# Nanobody substitutions against a bacterial Fe2OG dioxygenase domain

The surface this nanobody covered was made up of the target's N-terminal tail and first strand, the end of a nearby helix, and some adjoining strand and loop residues. It offered exposed backbone, aromatic side chains and several polar groups. The target was a bacterial Fe2OG dioxygenase domain-containing protein. All structures and outcomes here came from computation, and no affinity was measured.

Target sequence: MQTPAIYLKPDFLPASDELFKRLKKEVIWDERMRARKTASFGVAYDYSQISYAETEMPEFLQVICKDIENELGFLPNNCLLNFYLDGHSSMGFHSDSTDELAEGSGVAIVSLGSLRHIAYRSKEDKNQEYFYPLPAGGLLYMSASIQEEWLHAIPKEPGAGERISLTFRKIVKKA

Starting nanobody: QVQLQESGGGLVQAGGSLRLSCAASGNERGLALMGWYRQAPGKEREFVAAISRSGSANYADSVKGRFTISRDNAKNTVYLQMNSLKPEDTAVYYCASGAWDYWGQGTQVTVSS

Computed backbone of the complex, before any changes:
Amino acid sequence: MQTPAIYLKPDFLPASDELFKRLKKEVIWDERMRARKTASFGVAYDYSQISYAETEMPEFLQVICKDIENELGFLPNNCLLNFYLDGHSSMGFHSDSTDELAEGSGVAIVSLGSLRHIAYRSKEDKNQEYFYPLPAGGLLYMSASIQEEWLHAIPKEPGAGERISLTFRKIVKKA
Amino acid sequence: QVQLQESGGGLVQAGGSLRLSCAASGNERGLALMGWYRQAPGKEREFVAAISRSGSANYADSVKGRFTISRDNAKNTVYLQMNSLKPEDTAVYYCASGAWDYWGQGTQVTVSS
Repeated sequence: MQTPAIYLKPDFLPASDELFKRLKKEVIWDERMRARKTASFGVAYDYSQISYAETEMPEFLQVICKDIENELGFLPNNCLLNFYLDGHSSMGFHSDSTDELAEGSGVAIVSLGSLRHIAYRSKEDKNQEYFYPLPAGGLLYMSASIQEEWLHAIPKEPGAGERISLTFRKIVKKA
Repeated sequence: QVQLQESGGGLVQAGGSLRLSCAASGNERGLALMGWYRQAPGKEREFVAAISRSGSANYADSVKGRFTISRDNAKNTVYLQMNSLKPEDTAVYYCASGAWDYWGQGTQVTVSS
């Protein structure tokens, strides 16, 4: 039995509470999705049938992009934010498209605010599920190959508070 | 694109030490994050330690204070110094890189009581 080959670093981003408060106050949130609010920075990106136009990446996110490069070896150029208002806010099981990802990269997620869990479900055996904590300031990385074998979700979690995820990618647009 | 070769496994008594090596070759992204996993018989593969190109290390709680990960970037080699070994540390140890896109064949570590 093989688990998803993810990388977790729970102490990746110090002072995450300050960033959480800043983003909650300053971001102009897109509310087109039912389960959570979103925003996107950097190179244009389409996610879940929603198009996000190119937007300048703020310097404080650029610093985190550099930290991700130092840890994982790729420099992100896009950050999709998801704002989960409470434990009823969720993300259902899915796999991300890898069509626009730079070769040898994947998805790097930095979590802020309330603790939530990510769930993985095997596409081959739906009874194989694994849950991992996503603490404030933590980094989770999943490679493009994980998207082929696993579905992932942020399940509803009654009692959970507000969470912002920063999902970093290196996007390469097709000509 | 990345090749990994572990060495340094073997049999050791409880309380003893071993040093594992992982020689690597490949592209720069594939060698940025390197680390060690282990798998005991009948158990799932578990994270042990990782080290970034800059030397920032991350450890599983079960090995903190006993194991030290290090790297020599000039040699593209990662080391796992394992001290105060316990029978529970018995496992096949795998080198991994590229944020786990690449894996070695593994080296057996056996800790006898």

Numbering runs sequentially along each chain and follows no antibody scheme. Each round made substitutions in the nanobody's parent sequence, meaning the best design up to that point.

At the start, the binder's Leu33, Phe47, Ala50 and Trp100 gathered around target Tyr7. Its CDR2 reached target Lys9 and Glu71, while framework Glu44 lay against the target's N-terminus.

## 1. Asn58→Trp

Our model suggested that Asn58→Trp greatly hindered recognition of the target. In CDR2, Asn58 had hydrogen-bonded to target Tyr7 and the backbone of Leu8, and had rested against Lys9. The variant could not be placed reliably on the target. An indole is much larger than an amide and cannot accept hydrogen bonds in the same way, so crowding and lost polar contacts were both plausible causes. The starting sequence remained the parent.

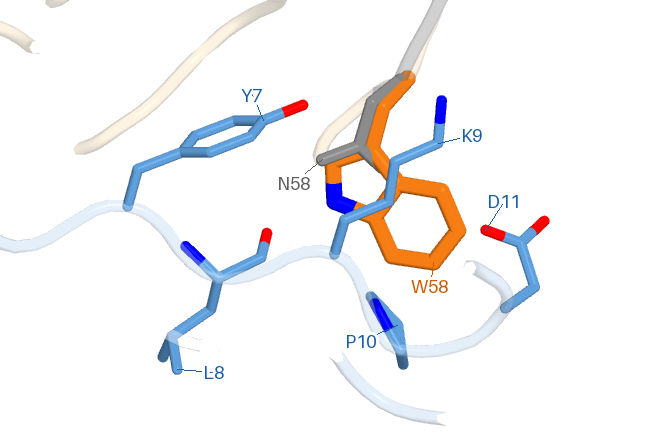
Asn58→Trp overlaid on the parent's pose near target Tyr7, Leu8 and Lys9, with the old side chain gray, the new one orange and target residues blue. Only one of the repeated predictions is pictured each time, with dashes for its possible hydrogen bonds; some don't hold up in repeat predictions, and the text doesn't count them.

## 2. Ala99→Met/Trp100→Ala

As a variant of the parent sequence, Ala99→Met/Trp100→Ala was predicted to be a much stronger binder. In CDR3, Ala99 had touched only target Tyr141, while Trp100 had covered Ala5, Ile6 and Tyr7 and hydrogen-bonded to the Ile6 backbone. Afterwards, Met99 spanned all four residues, and the backbone of Ala100 bonded to target Ser145.

The pose shifted too. Binder Leu33 reached target Tyr141, and binder Tyr37 gave up its bond to the Ile6 backbone and settled against Met1. A flexible methionine may have filled this hydrophobic patch more comfortably than the neighboring indole had, although neither substitution was tested alone. Both were carried forward.

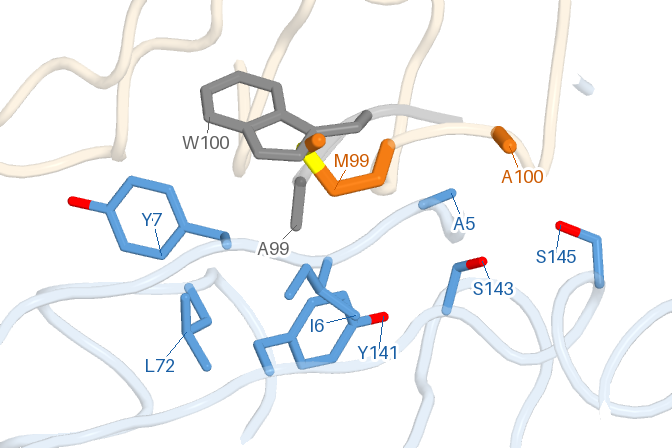
Ala99→Met/Trp100→Ala with target Ala5, Ile6, Tyr7, Tyr141 and Ser145.

## 3. Ala57→Thr

Carrying Ala57→Thr, the nanobody was probably a stronger binder than the parent sequence, by the model's estimate. This CDR2 position only grazed target Tyr7, whether it held alanine or threonine. The one added contact lay elsewhere, between binder Leu33 and target Leu72. Threonine favors extended backbone and might have steadied the loop, but its own contacts did not explain the gain. Thr57 joined the parent sequence.

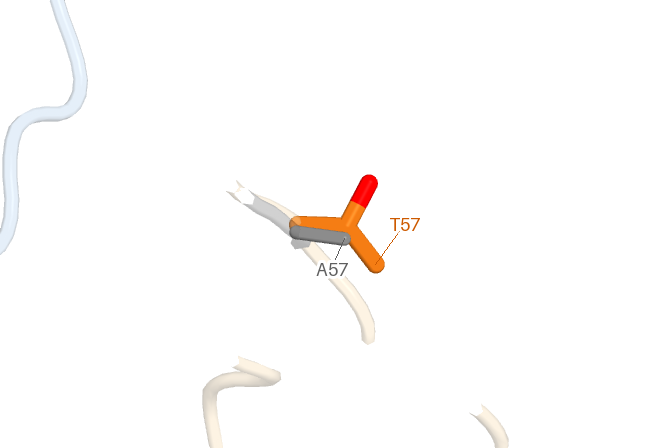
Ala57→Thr, with no target residue near enough to be drawn.

## 4. Leu33→Trp/Asp101→Trp

The Leu33→Trp/Asp101→Trp variant looked like a far worse binder than the parent sequence in the prediction. Leu33, in CDR1, had nestled among target Tyr7, Leu72 and Tyr141 and shared a backbone hydrogen bond with Leu72. Asp101, in CDR3, had only skimmed the target around Gly104 and Ser143 to Ser145.

With two tryptophans, no dependable binding mode emerged. An indole may have overfilled the space that leucine occupied, or suited the polar loops near position 101 poorly. The pair was dropped.

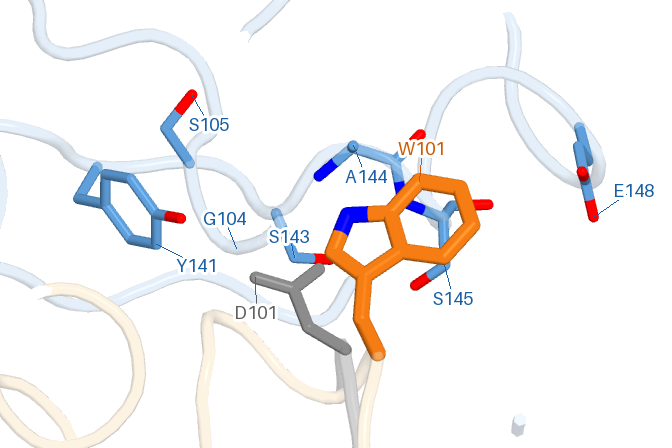
Asp101→Trp overlaid on the parent's pose near target Gly104, Ser105, Tyr141, Ser143 and Ser145.

## 5. Asp101→Thr

Following Asp101→Thr, the nanobody was expected to bind far less tightly. Thr101 settled against target Gly104, which aspartate had only brushed, and binder Arg53 and Met99 gained hydrogen bonds. However, the backbone bond between binder Leu33 and target Leu72 disappeared, and binder Tyr37 and Glu44 both lost touch with target Met1.

Aspartate evidently mattered more than its light contacts implied, perhaps through its charge or its effect on the shape of CDR3. The parent sequence kept it.

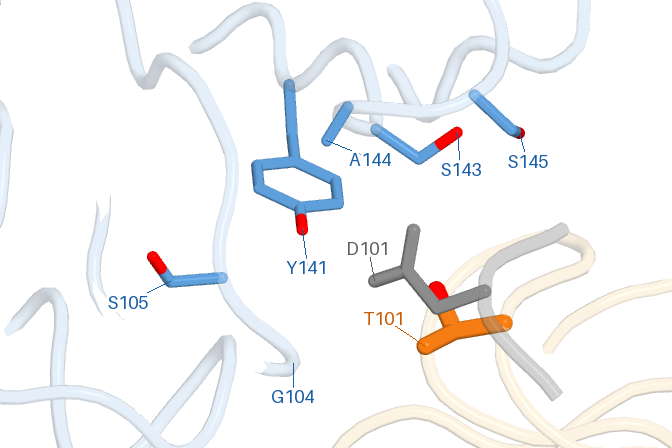
Asp101→Thr beside target Gly104, Ser105, Ser143 and Ser145.

## 6. Ser52→Asp/Arg53→Leu

Per the model, Ser52→Asp/Arg53→Leu probably caused a steep fall in affinity. Both positions sat in CDR2, facing the end of the target helix. Ser52 had touched target Tyr7 and hydrogen-bonded to Glu71. Arg53 had lain along Asn70 to Gly73, bonding to the Glu69 backbone and pairing its own backbone with that of Glu71.

The variant had no trustworthy pose. It put a carboxylate beside a glutamate and removed a positive charge from an acidic patch, and either could have been costly. Neither substitution was kept.

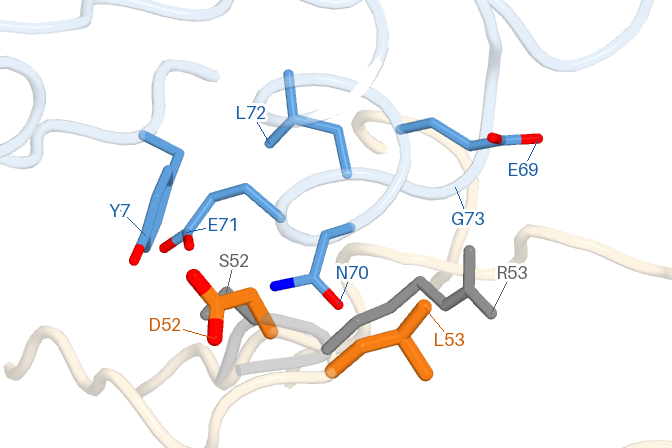
Ser52→Asp/Arg53→Leu overlaid on the parent's pose with target Tyr7 and Glu69 to Gly73.

## 7. Ser52→Thr/Asn58→Tyr

Our model suggested that Ser52→Thr/Asn58→Tyr severely impaired recognition of the target. Ser52 had fitted between target Tyr7 and Glu71, while Asn58 had touched Tyr7 and bonded to the Leu8 backbone. The variant's position on the target was too uncertain to read contacts from. Threonine retained a hydroxyl but added a methyl branch, and tyrosine added a rigid ring, so either might have crowded Tyr7. The parent sequence stood.

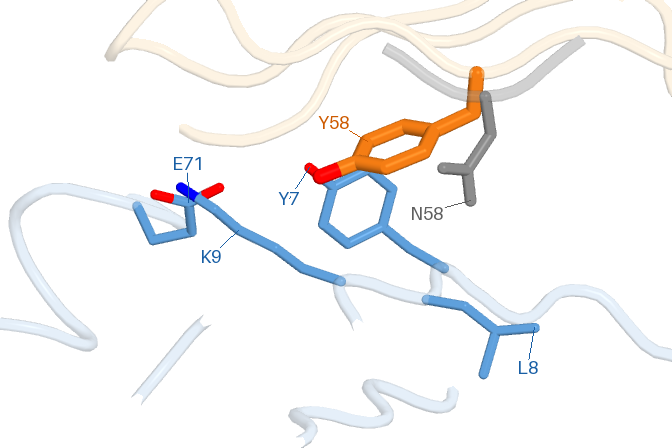
Asn58→Tyr overlaid on the parent's pose near target Tyr7, Leu8, Lys9 and Glu71.

## 8. Met99→Leu

As a variant of the parent sequence, Met99→Leu was computed to be about an equally effective binder. Leucine kept methionine's contacts with target Ala5, Ile6 and Tyr7 but no longer reached Tyr141. Elsewhere, binder Arg29 formed a salt bridge with target Glu69. The patch seemed to accept either medium-sized aliphatic side chain. With no clear gain, Met99 stayed.

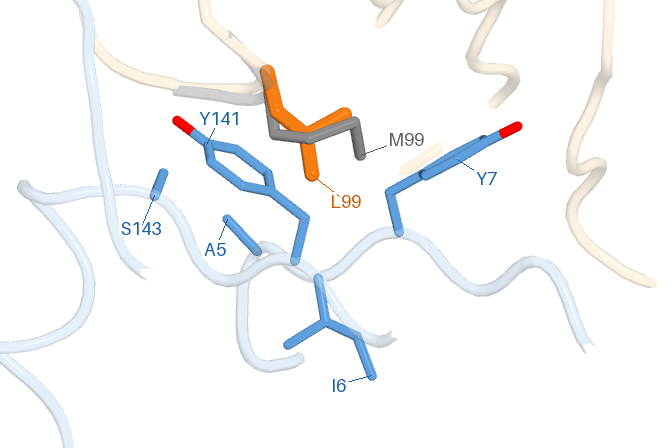
Met99→Leu with target Ala5, Ile6, Tyr7 and Tyr141.

## 9. Ser54→Asn

Carrying Ser54→Asn, the nanobody was modelled as a much weaker binder than the parent sequence. The small hydroxyl of Ser54, in CDR2, had hydrogen-bonded to both target Lys9 and Glu71. With asparagine, no convincing complex was obtained. An amide can also donate and accept hydrogen bonds, so its extra size or different geometry was the likelier problem. Ser54 was retained.

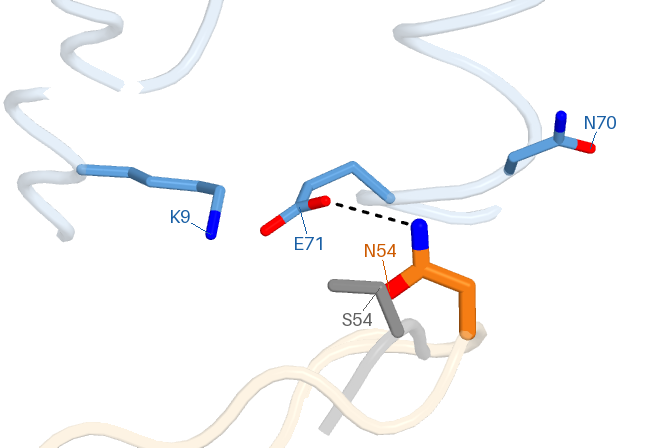
Ser54→Asn near target Lys9, Asn70 and Glu71.

## 10. Asn58→Ser/Ala100→Ser

The Asn58→Ser/Ala100→Ser variant looked, in the model, like a far poorer binder than the parent sequence. Ser58 still touched target Tyr7 but lacked asparagine's bond to the Leu8 backbone. Ser100 kept alanine's backbone bond to target Ser145 and added side-chain bonds to Ser143 and Ser145.

Meanwhile, binder Tyr37 and Arg45 came away from target Met1, and Arg45 lost its backbone pairing with Gln2. The added hydrogen bonds apparently did not make up for a looser hold on the target's N-terminal stretch. Blame could not be assigned to either serine, and both were discarded.

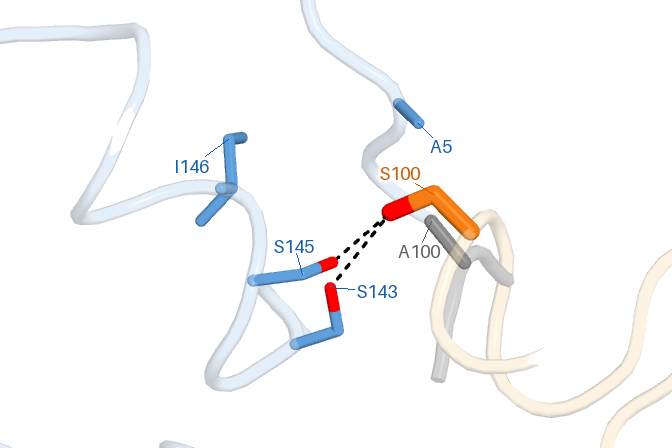
Ala100→Ser with target Ala5, Ser143, Ser145 and Ile146.

## 11. Arg53→Leu/Asn58→Arg

Following Arg53→Leu/Asn58→Arg, predicted binding was far weaker. Leucine could not supply arginine's side-chain bond to the target's Glu69 backbone, and the new arginine replaced the Leu8 backbone partner with a long cation near target Lys9. The variant could not be docked with any certainty, so these remained chemical guesses. Leu53 had now appeared in two poor variants, though never alone. The parent sequence was unchanged.

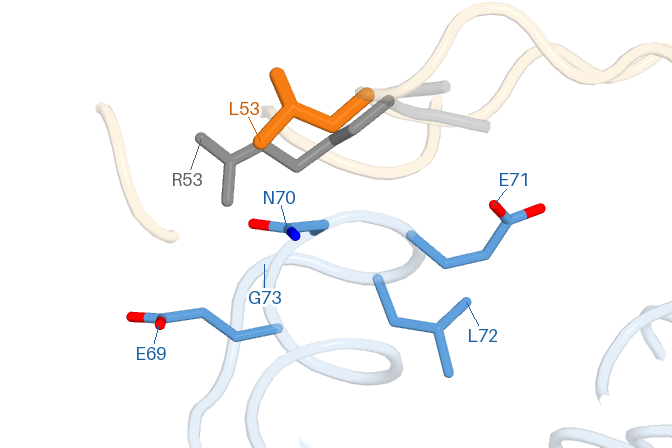
Arg53→Leu beside target Glu69, Asn70, Glu71, Leu72 and Gly73.

## 12. Asn58→Tyr

Per the model, Asn58→Tyr probably lowered affinity sharply. The ring lay against target Tyr7 and Leu8, replacing the hydrogen bond to the Leu8 backbone. Binder Ser56 gained bonds to target Lys9 and Glu71, but binder Leu33 lost both its packing and its backbone bond with target Leu72, and binder Arg45 left Met1.

The ring may have been accommodated at the expense of the fit elsewhere. It was rejected, and the result suggested that tyrosine alone could have accounted for much of the loss in round 7.

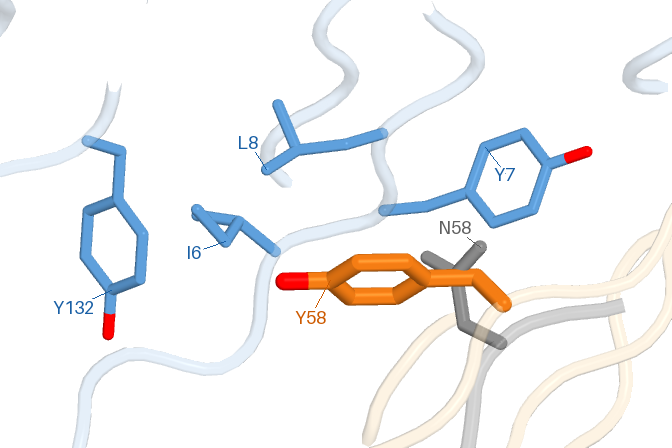
Asn58→Tyr with target Ile6, Tyr7, Leu8 and Tyr132.

## 13. Ser54→Ala/Gly98→Asn

Our model suggested that Ser54→Ala/Gly98→Asn left recognition of the target essentially unchanged. Ala54 gave up serine's bonds to target Lys9 and Glu71, but it sat against Asn70 and Glu71 and made a backbone bond with Asn70. Binder Ser56 took over both lost partners. In CDR3, Asn98 touched and hydrogen-bonded to target Tyr141, which glycine had hardly reached, while binder Leu33 lost target Leu72.

Gains and losses may have cancelled. Taken with round 9, this hinted that small size mattered more at position 54 than the hydroxyl did. The pair was not adopted.

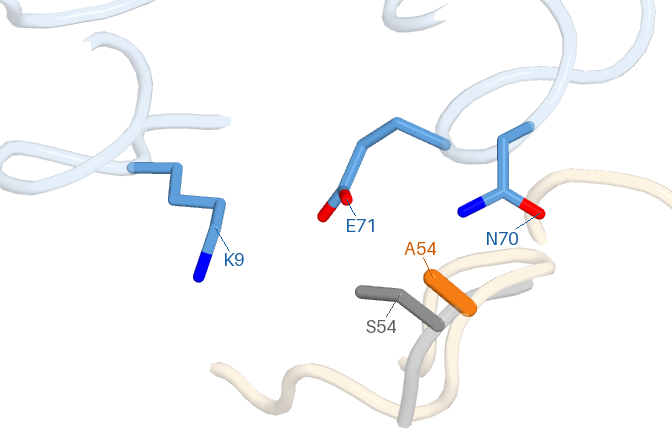
Ser54→Ala near target Lys9, Asn70 and Glu71.

## 14. Gly30→Leu/Asn58→Met

As a variant of the parent sequence, Gly30→Leu/Asn58→Met was predicted to be a stronger binder. In CDR1, Leu30 reached target Gly104, where glycine had made no lasting contact. Met58 exchanged the Leu8 backbone bond for packing on target Tyr7 and Leu8. Binder Ala32 met target Leu72, Ser56 bonded to Lys9 and Asp101 bonded to Ser145, although binder Leu33 and Arg53 lost some contacts at the helix end.

Tyrosine had touched the same two residues from position 58, so methionine's slim, flexible shape may have made the difference. The gain could equally have come from Leu30. Both entered the parent sequence.

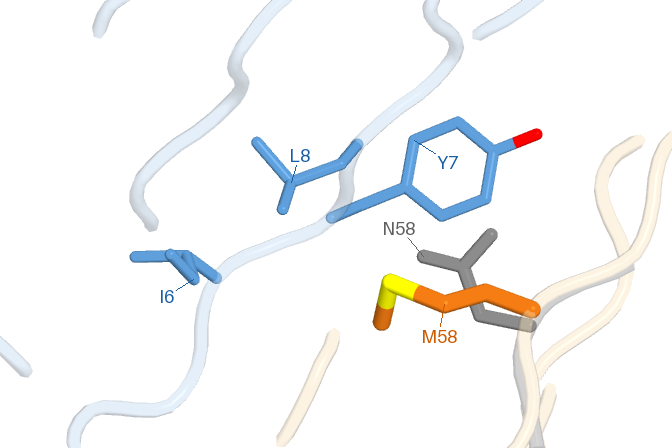
Asn58→Met with target Ile6, Tyr7 and Leu8.

## 15. Arg29→Asn/Met58→Trp

Carrying Arg29→Asn/Met58→Trp, the nanobody was expected to be a much weaker binder than the parent sequence. In CDR1, Asn29 still touched target Gly73 but lost arginine's bond to the Glu103 backbone. Trp58 kept methionine's contacts with target Tyr7 and Leu8, reached Tyr132 and bonded to the Ile6 backbone. Elsewhere, binder Glu44 lost target Met1, and binder Asp101 lost its bond to Ser145.

The extra contacts at position 58 did not rescue the variant. That agreed with the earlier aromatic substitutions there, though removing Arg29 may also have hurt. Neither change was kept.

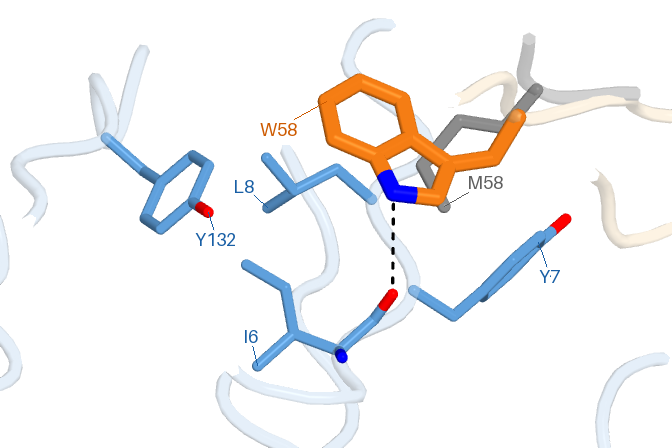
Met58→Trp with target Ile6, Tyr7, Leu8 and Tyr132.

## The resulting design and what the target favored

The best design came from round 14 and carried Gly30→Leu/Ala57→Thr/Asn58→Met/Ala99→Met/Trp100→Ala. It had a confidently modelled interface and was predicted to bind far better than the starting nanobody.

Final nanobody: QVQLQESGGGLVQAGGSLRLSCAASGNERLLALMGWYRQAPGKEREFVAAISRSGSTMYADSVKGRFTISRDNAKNTVYLQMNSLKPEDTAVYYCASGMADYWGQGTQVTVSS

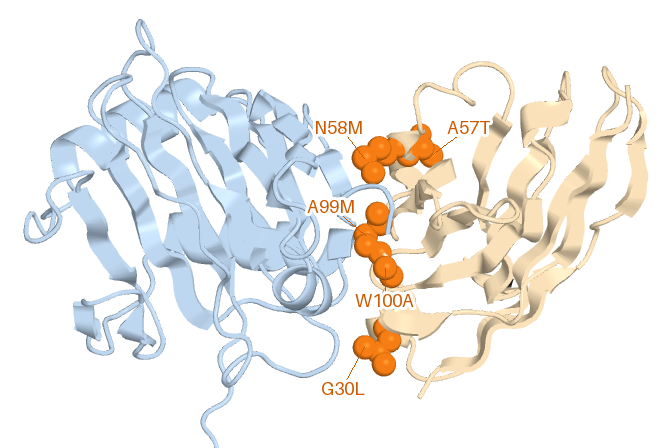
The whole final complex, with the target pale blue, the binder pale orange and side chains that differ from the start shown as orange spheres.

The predictions favored medium-sized aliphatic side chains around target Tyr7: leucine at binder position 33, methionine or leucine at 99 alongside a small Ala100, and methionine at 58, which arrived together with Leu30. Thr57 helped for reasons that stayed unclear.

Near target Lys9 and the acidic helix end, the predictions favored small residues at binder positions 52, 54 and 56, with Arg53 bonding to the target backbone. The best design also kept Arg29 by target Glu103, Asp101 by target Ser145, and framework Tyr37, Glu44 and Arg45 against target Met1, a hold that weakened in several poor variants.

The clearest things to avoid were aromatic rings at binder position 58, asparagine at 54 and threonine at 101. Paired substitutions also argued against bulk at 33 and against changing Ser52 or Arg53. On this surface, the predictions favored side chains that preserved the overall fit over ones that simply added local contacts.